Swapping side chains on a nanobody against a DUF721 protein

The target is a DUF721 domain-containing protein from Candidatus Moranbacteria.

Target sequence: MKSLRDLLNKKNVGKAAEADAKTIESVFFDVLGKELKNVERSDVREVKVKDKKILVRTIHPAVASEIWRKREKIKNKINEELGKETVEVIKAK

Starting nanobody, numbered sequentially along its chain: QVQLQESGGGLVQAGGSLRLSCAASGRTNRILLYGWFRQAPGKEREFVATIRRLGGSTYYTDSVKGRFTISRDNAKNTVYLQMNSLKPDDTAVYYCAALRVFRGRNGKLEPTEYWGQGTQVTVSS

The predicted pose of the binder on its target:
């Protein structure tokens, strides 16, 4: 293994390249704040990461609607920060 | 672009310790992984350790597990390699590496790798 790129290409990609749920949640909030300027951290009650999905519970349907409208852009930014296509779906309620 | 500058190499007796540092500058916000590699004279460059910039998960080559620790300080954009219980076989030029990942024009995530110039570590018997 002569490069970090080789590490990304191994079967069973090295654990260092995998993001845990805590890291995915942290990146989600960072991206959310940059993409939705009128949504505050306190507007989100809960974030759950499971099976390549991010499930977001918000304080109000209007907040959920804003997240849903931009879900593809948020997802793509999250995956770019994670360096892998880790998240497949974002759902907000 | 990312620039990497290693420091902390030197001469140390077997059983001793050294701490290598690598300062990253430039576009560091998209670095996925930092890593350390080493190359002894006449040998191919080999992987030593890597750490994820976000989350801090690590991976080590077998020969250094339990003796070397990779860490990073994201506020300083600096990665470290703490080397303990050094052996003559650890003698090499140690290189810092960083891997950035972008989404390219085709929509796919594309990696770009950056390298430092290396720092010499010499372990005498």

All structures and binding effects here, however believable, are computed rather than measured.

Q: What does L54I, in the binder's CDR2, do?

A: Predicted affinity decreases sharply, and the starting sequence remains the working design. Leu54 only grazes target Thr23, Val27 and Glu81, yet the isoleucine mutant cannot be placed reliably on the target. Such light contacts do not explain so large a loss.

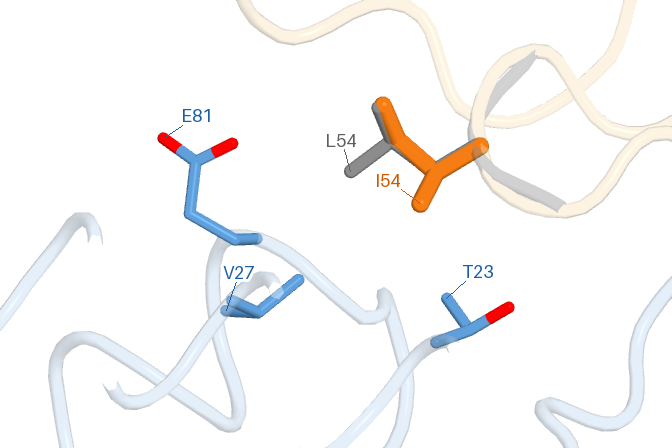
L54I is overlaid on the earlier pose, with the old side chain gray, the new one orange, and target Thr23, Val27 and Glu81 blue. These views use one predicted model apiece and draw its polar contacts as dashes; only those that persist from model to model count as bonds in the text.

Q: How does I31A, in CDR1, fare?

A: It increases predicted affinity and joins the working design. Neither side chain keeps steady contact with the target, so the benefit is probably indirect. Elsewhere, binder Glu113 gains a hydrogen bond to target Ser3, while binder Arg30 loses its salt bridge to target Glu80.

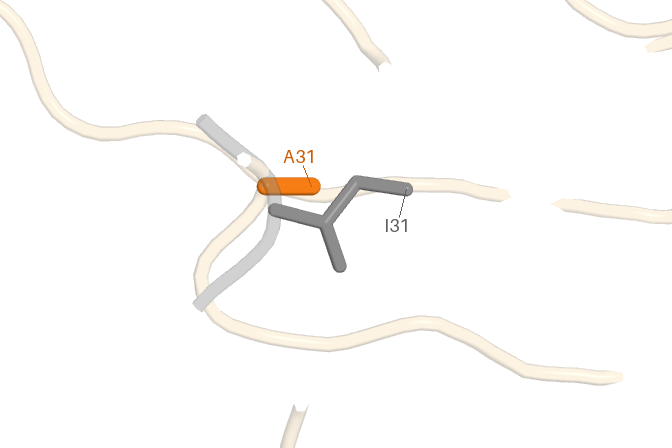
I31A is shown, with no target residue near enough to draw.

Q: What happens with R52D in CDR2 and L109N in CDR3 together?

A: Predicted affinity decreases greatly, and both swaps are dropped. Arg52 hydrogen-bonds to the backbone of target Val13, and Leu109 lies against target Glu80, Lys84 and Glu85, whereas the mutant has no dependable pose. Either the charge reversal or the loss of nonpolar packing could be responsible.

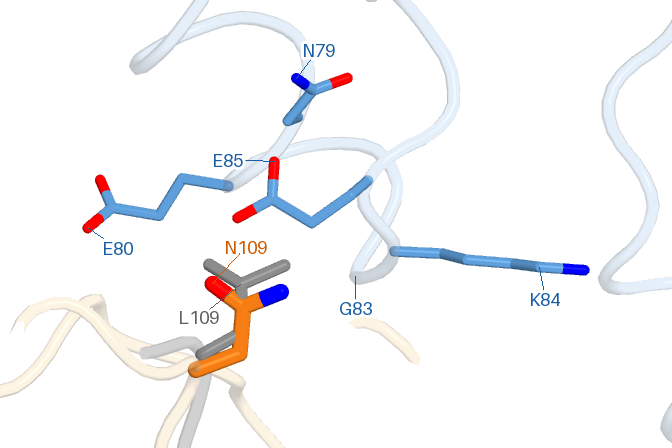
L109N is overlaid on the earlier pose beside target Glu80, Lys84 and Glu85.

Q: And P111R, in CDR3?

A: Predicted affinity holds steady, so the swap is not kept. Pro111 rests on target Arg5 and bonds to it through its own backbone, while arginine leans on target Leu8 instead. One set of contacts seems to substitute for another.

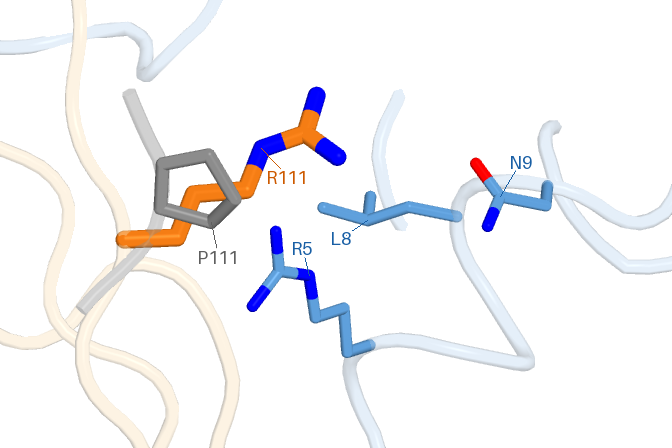
P111R is shown with target Arg5, Leu8 and Asn9.

Q: What does Y34I do in CDR1?

A: This mutant decreases predicted affinity, and tyrosine stays. Both side chains merely brush target Leu4. Binder Tyr59 loses its contact with target Asn12, but the contacts offer no clear cause.

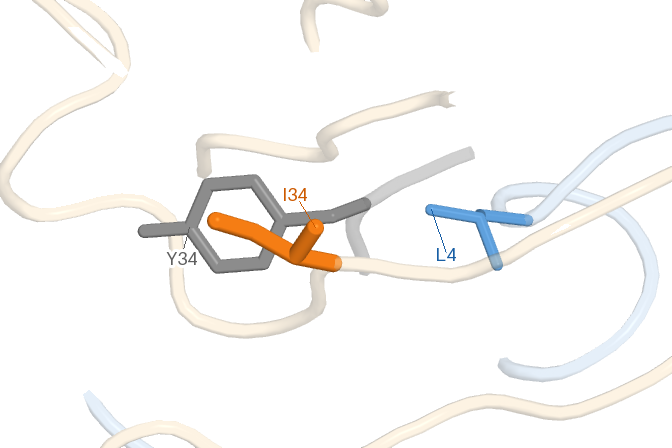
Y34I is shown beside target Leu4.

Q: What about L32H in CDR1 with V101Y in CDR3?

A: Predicted affinity is about unchanged, and neither is adopted. Leu32 has only glancing contacts, whereas histidine hydrogen-bonds to the backbone of target Gly14 and touches target Ala16. Tyrosine sits on target Gly83, as valine does. Binder Glu113 loses its bond to target Ser3, which may offset the gains.

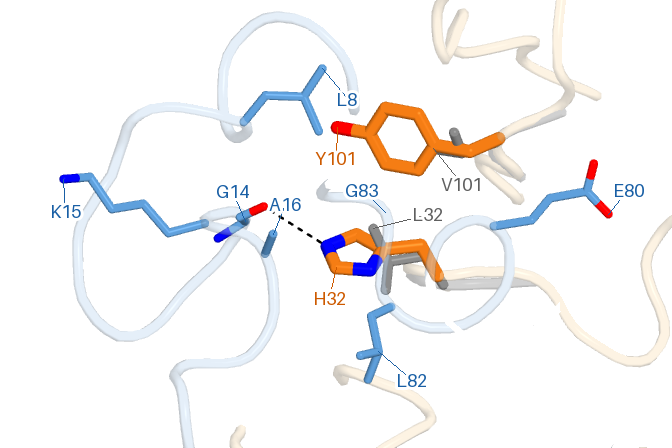
L32H and V101Y are shown with target residues including Gly14, Ala16 and Gly83.

Q: How does the design respond to E113L in CDR3?

A: Its predicted affinity decreases, so glutamate is retained. Glu113 hydrogen-bonds to target Ser3 and the backbone of target Arg5. A leucine side chain cannot make those bonds, which plausibly explains the loss. The mutant takes a different pose, with Leu113 against target Leu8.

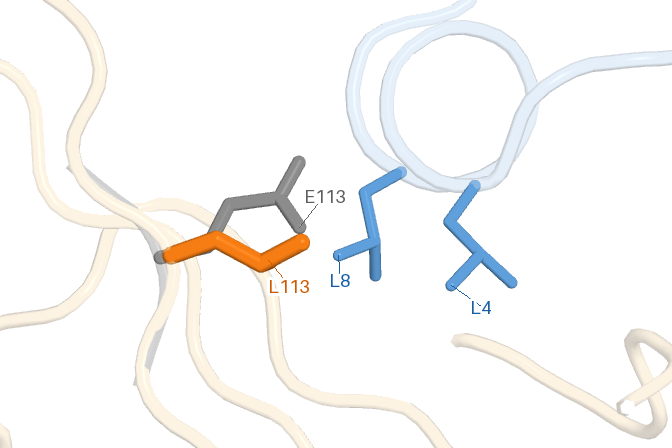
E113L is shown with target Leu4 and Leu8, the old binder overlaid on the new pose.

Q: What follows from pairing L32V with P111R?

A: Predicted affinity increases, and both enter the working design. Val32 settles against target Glu81, which leucine only skims. Arg111 keeps proline's backbone bond to target Arg5 and adds a hydrogen bond to the backbone of target Gly83. Binder Arg52 also gains bonds to the target backbone at Glu81 and Leu82. Since P111R alone makes little difference, the gain seems to need Val32, by itself or with Arg111.

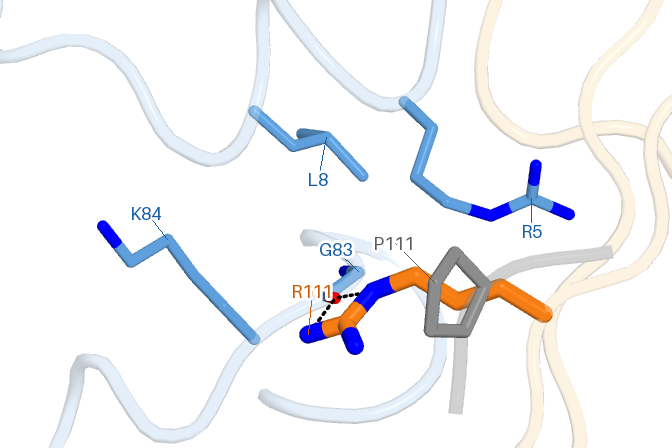
P111R is shown with target Arg5, Leu8, Gly83 and Lys84.

Q: What do Y34R in CDR1 and Y59P in CDR2 do together?

A: They leave predicted affinity level and are set aside. Arg34 hardly reaches target Leu4, much like tyrosine. Position 59 exchanges packing against target Leu7 for target Ala16, apparently a tolerable trade in this pair.

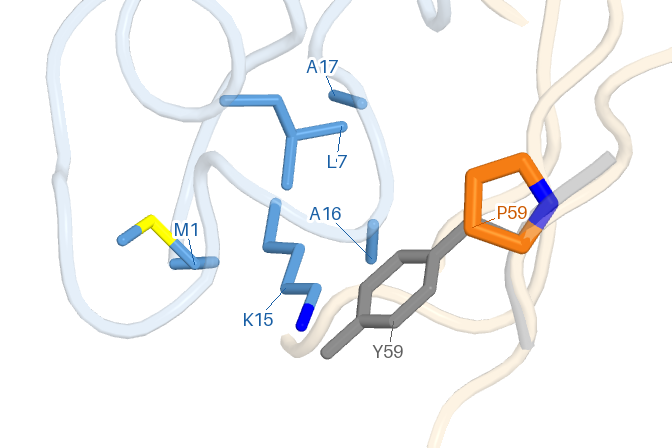
Y59P is shown with target residues including Leu7 and Ala16.

Q: What if the CDR3 acid is shortened by E113D?

A: Predicted affinity scarcely moves, and Glu113 stays. Aspartate gives up glutamate's contacts with target Ser3 and Leu4, but preserves the salt bridge to target Arg5 and the bond to its backbone. The carboxylate appears to matter more than the length of the side chain.

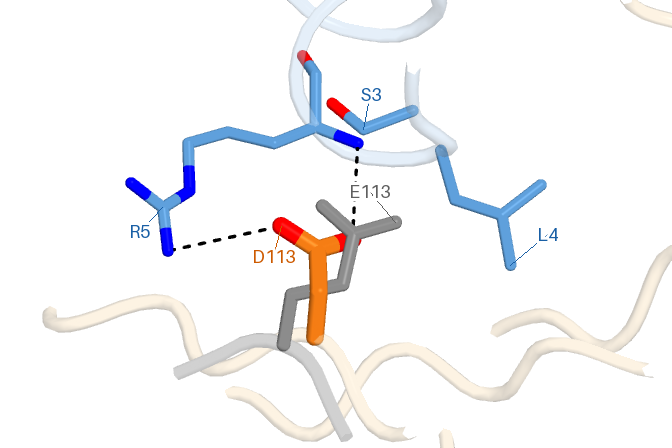
E113D is shown with target Ser3, Leu4 and Arg5.

Q: What does L54I do in the current working design?

A: Here predicted affinity increases, and the swap is carried forward. Leu54 now nestles against target Val27, Asp30 and Glu81, and isoleucine has the same partners. Its branching may fit this helical surface better, although the contacts do not show why. The same swap is very costly in the starting design, where this position is only loosely engaged, so its value seems to depend on its surroundings.

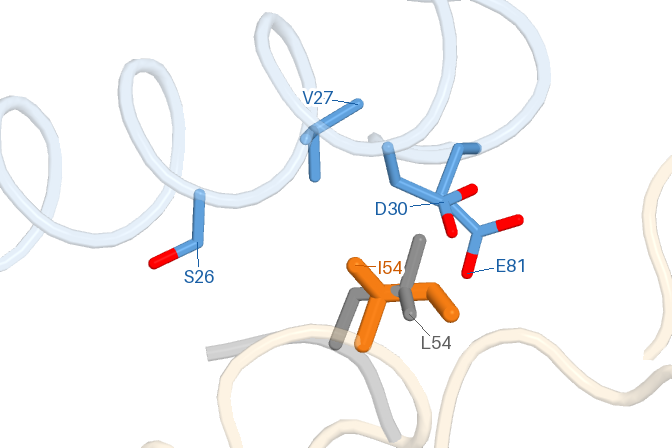
L54I is shown with target Ser26, Val27, Asp30 and Glu81.

Q: How does N29S, in CDR1, turn out?

A: There is no real change in predicted affinity, and Asn29 remains. Neither residue has a lasting contact with the target, which fits a position that accepts either small polar side chain.

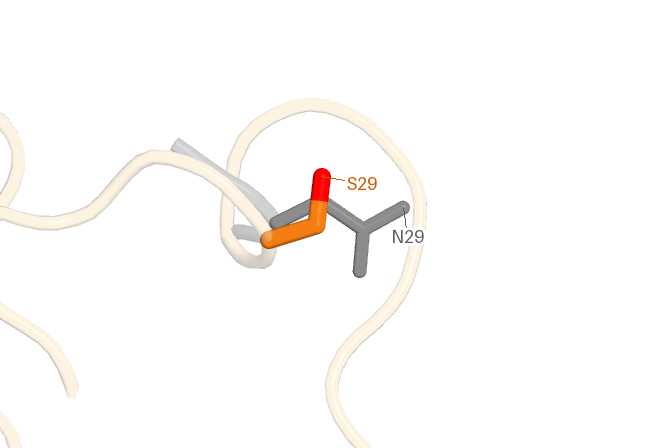
N29S is shown, with no target residue in drawing range.

Q: And S57N in CDR2 with T112E in CDR3?

A: Predicted affinity stays much the same, so neither is kept. Asparagine turns serine's faint contact with target Thr23 into a hydrogen bond. Glu112, like threonine, stays at the fringe of target Arg5 and forms no salt bridge. An extra hydrogen bond need not pay, perhaps because polar groups give up water to make it.

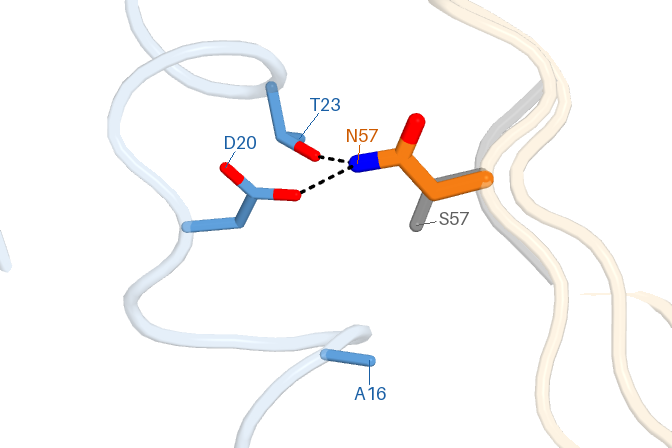
S57N is shown with target Ala16, Asp20 and Thr23.

Q: What if S57N comes with G55V, also in CDR2?

A: Predicted affinity decreases, and the pair is discarded. Val55 presses on target Ser26 and Val27, where glycine only brushes Ser26, and Asn57 again bonds to target Thr23. However, binder Ile54 loses target Val27, and binder Glu113 loses its salt bridge to target Arg5. Valine may crowd its neighbor or strain the loop, though it is not tested alone.

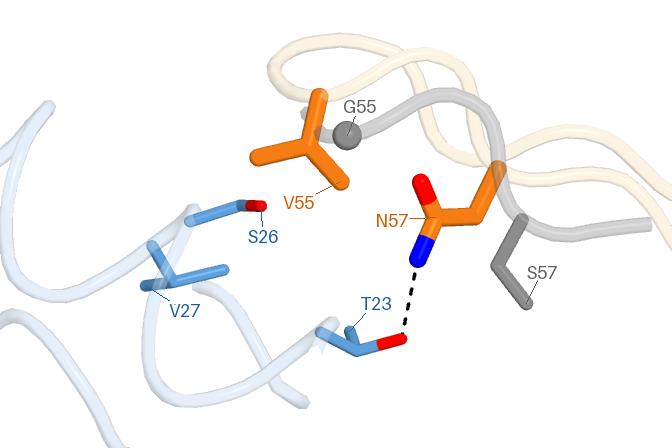
G55V and S57N are shown with target Thr23, Ser26 and Val27.

Q: How does R52F fare alongside S57N?

A: A large decrease in predicted affinity rules this mutant out. Arg52 lies against target Thr23 and Leu82 and bonds to the target backbone at Glu81 and Leu82, while the mutant finds no convincing pose. A phenyl ring cannot donate those hydrogen bonds. That makes R52F the likelier cause, especially as S57N is tolerated with T112E.

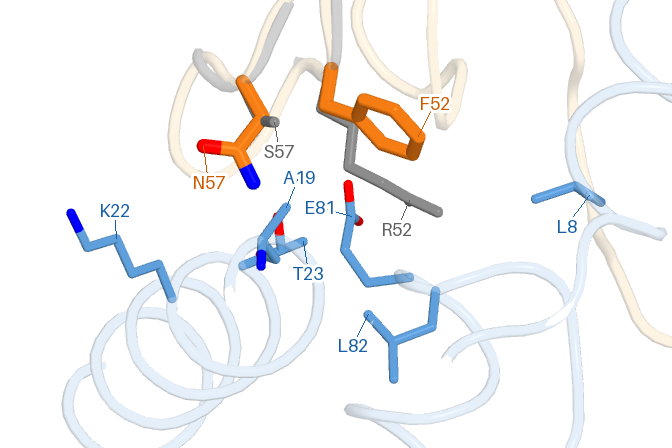
R52F and S57N are overlaid on the earlier pose near target Thr23, Glu81 and Leu82.

Q: What does E113L do in this working design?

A: Predicted affinity again decreases, and glutamate stays. Leucine still touches target Leu4, but forfeits the salt bridge to target Arg5 and the bonds to the backbone of both residues. The pose shifts, and binder Phe37 and Arg45 lose their hold on target Lys2. The acid probably helps anchor the target's N-terminal segment.

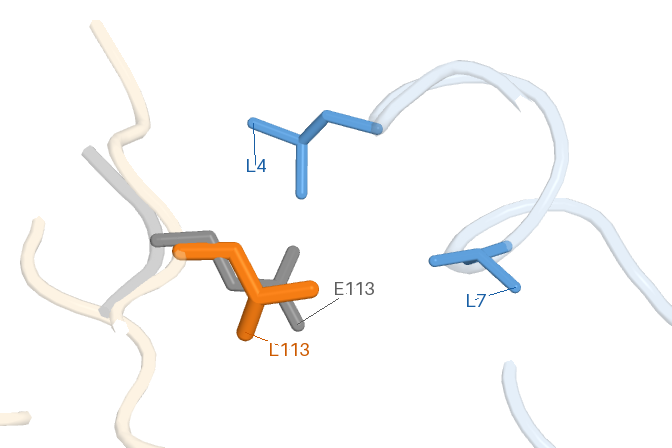
E113L is shown with target Leu4 and Leu7, the old binder overlaid on the new pose.

The best design overall carries I31A, L32V, L54I and P111R. Its predicted affinity is far above that of the start, and its interface is modelled with moderate confidence.

Final sequence: QVQLQESGGGLVQAGGSLRLSCAASGRTNRAVLYGWFRQAPGKEREFVATIRRIGGSTYYTDSVKGRFTISRDNAKNTVYLQMNSLKPDDTAVYYCAALRVFRGRNGKLERTEYWGQGTQVTVSS

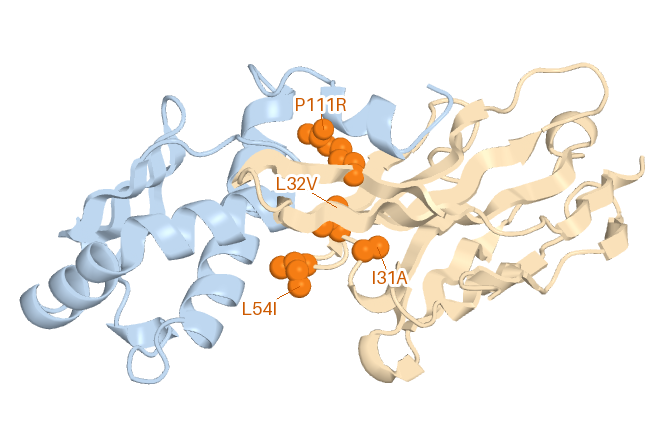
The final complex has the target in pale blue, the binder in pale orange and the changed side chains as orange spheres.

The predictions favor a binder that holds two regions of this target. At the target's N-terminus, binder Leu33, Phe37, Phe47, Ala97 and Leu99 offer nonpolar surfaces to target Met1, Leu4, Leu7 and Leu8, while binder Glu44 pairs with target Lys2. These contacts are modelled but not probed by swaps. Binder position 113 favors an acid, either glutamate or aspartate, to engage target Arg5 and the backbone at the start of its helix.

Around the target's Glu80 to Glu85 stretch and the neighboring helix, the predictions favor binder Arg52 as a donor to the target backbone, with Ile54 and Leu109 providing packing. The binder's Arg53 and Arg103 supply salt bridges to target Glu81 and Glu85. Binder Ala31 and the pair Val32 and Arg111 are also favored, and Ile54 helps only in the design that already has them.

The predictions advise against leucine at binder position 113, isoleucine at 34, and the tested pairs that remove Arg52 or put valine at 55. They also suggest judging each new contact by what the rest of the interface gives up for it.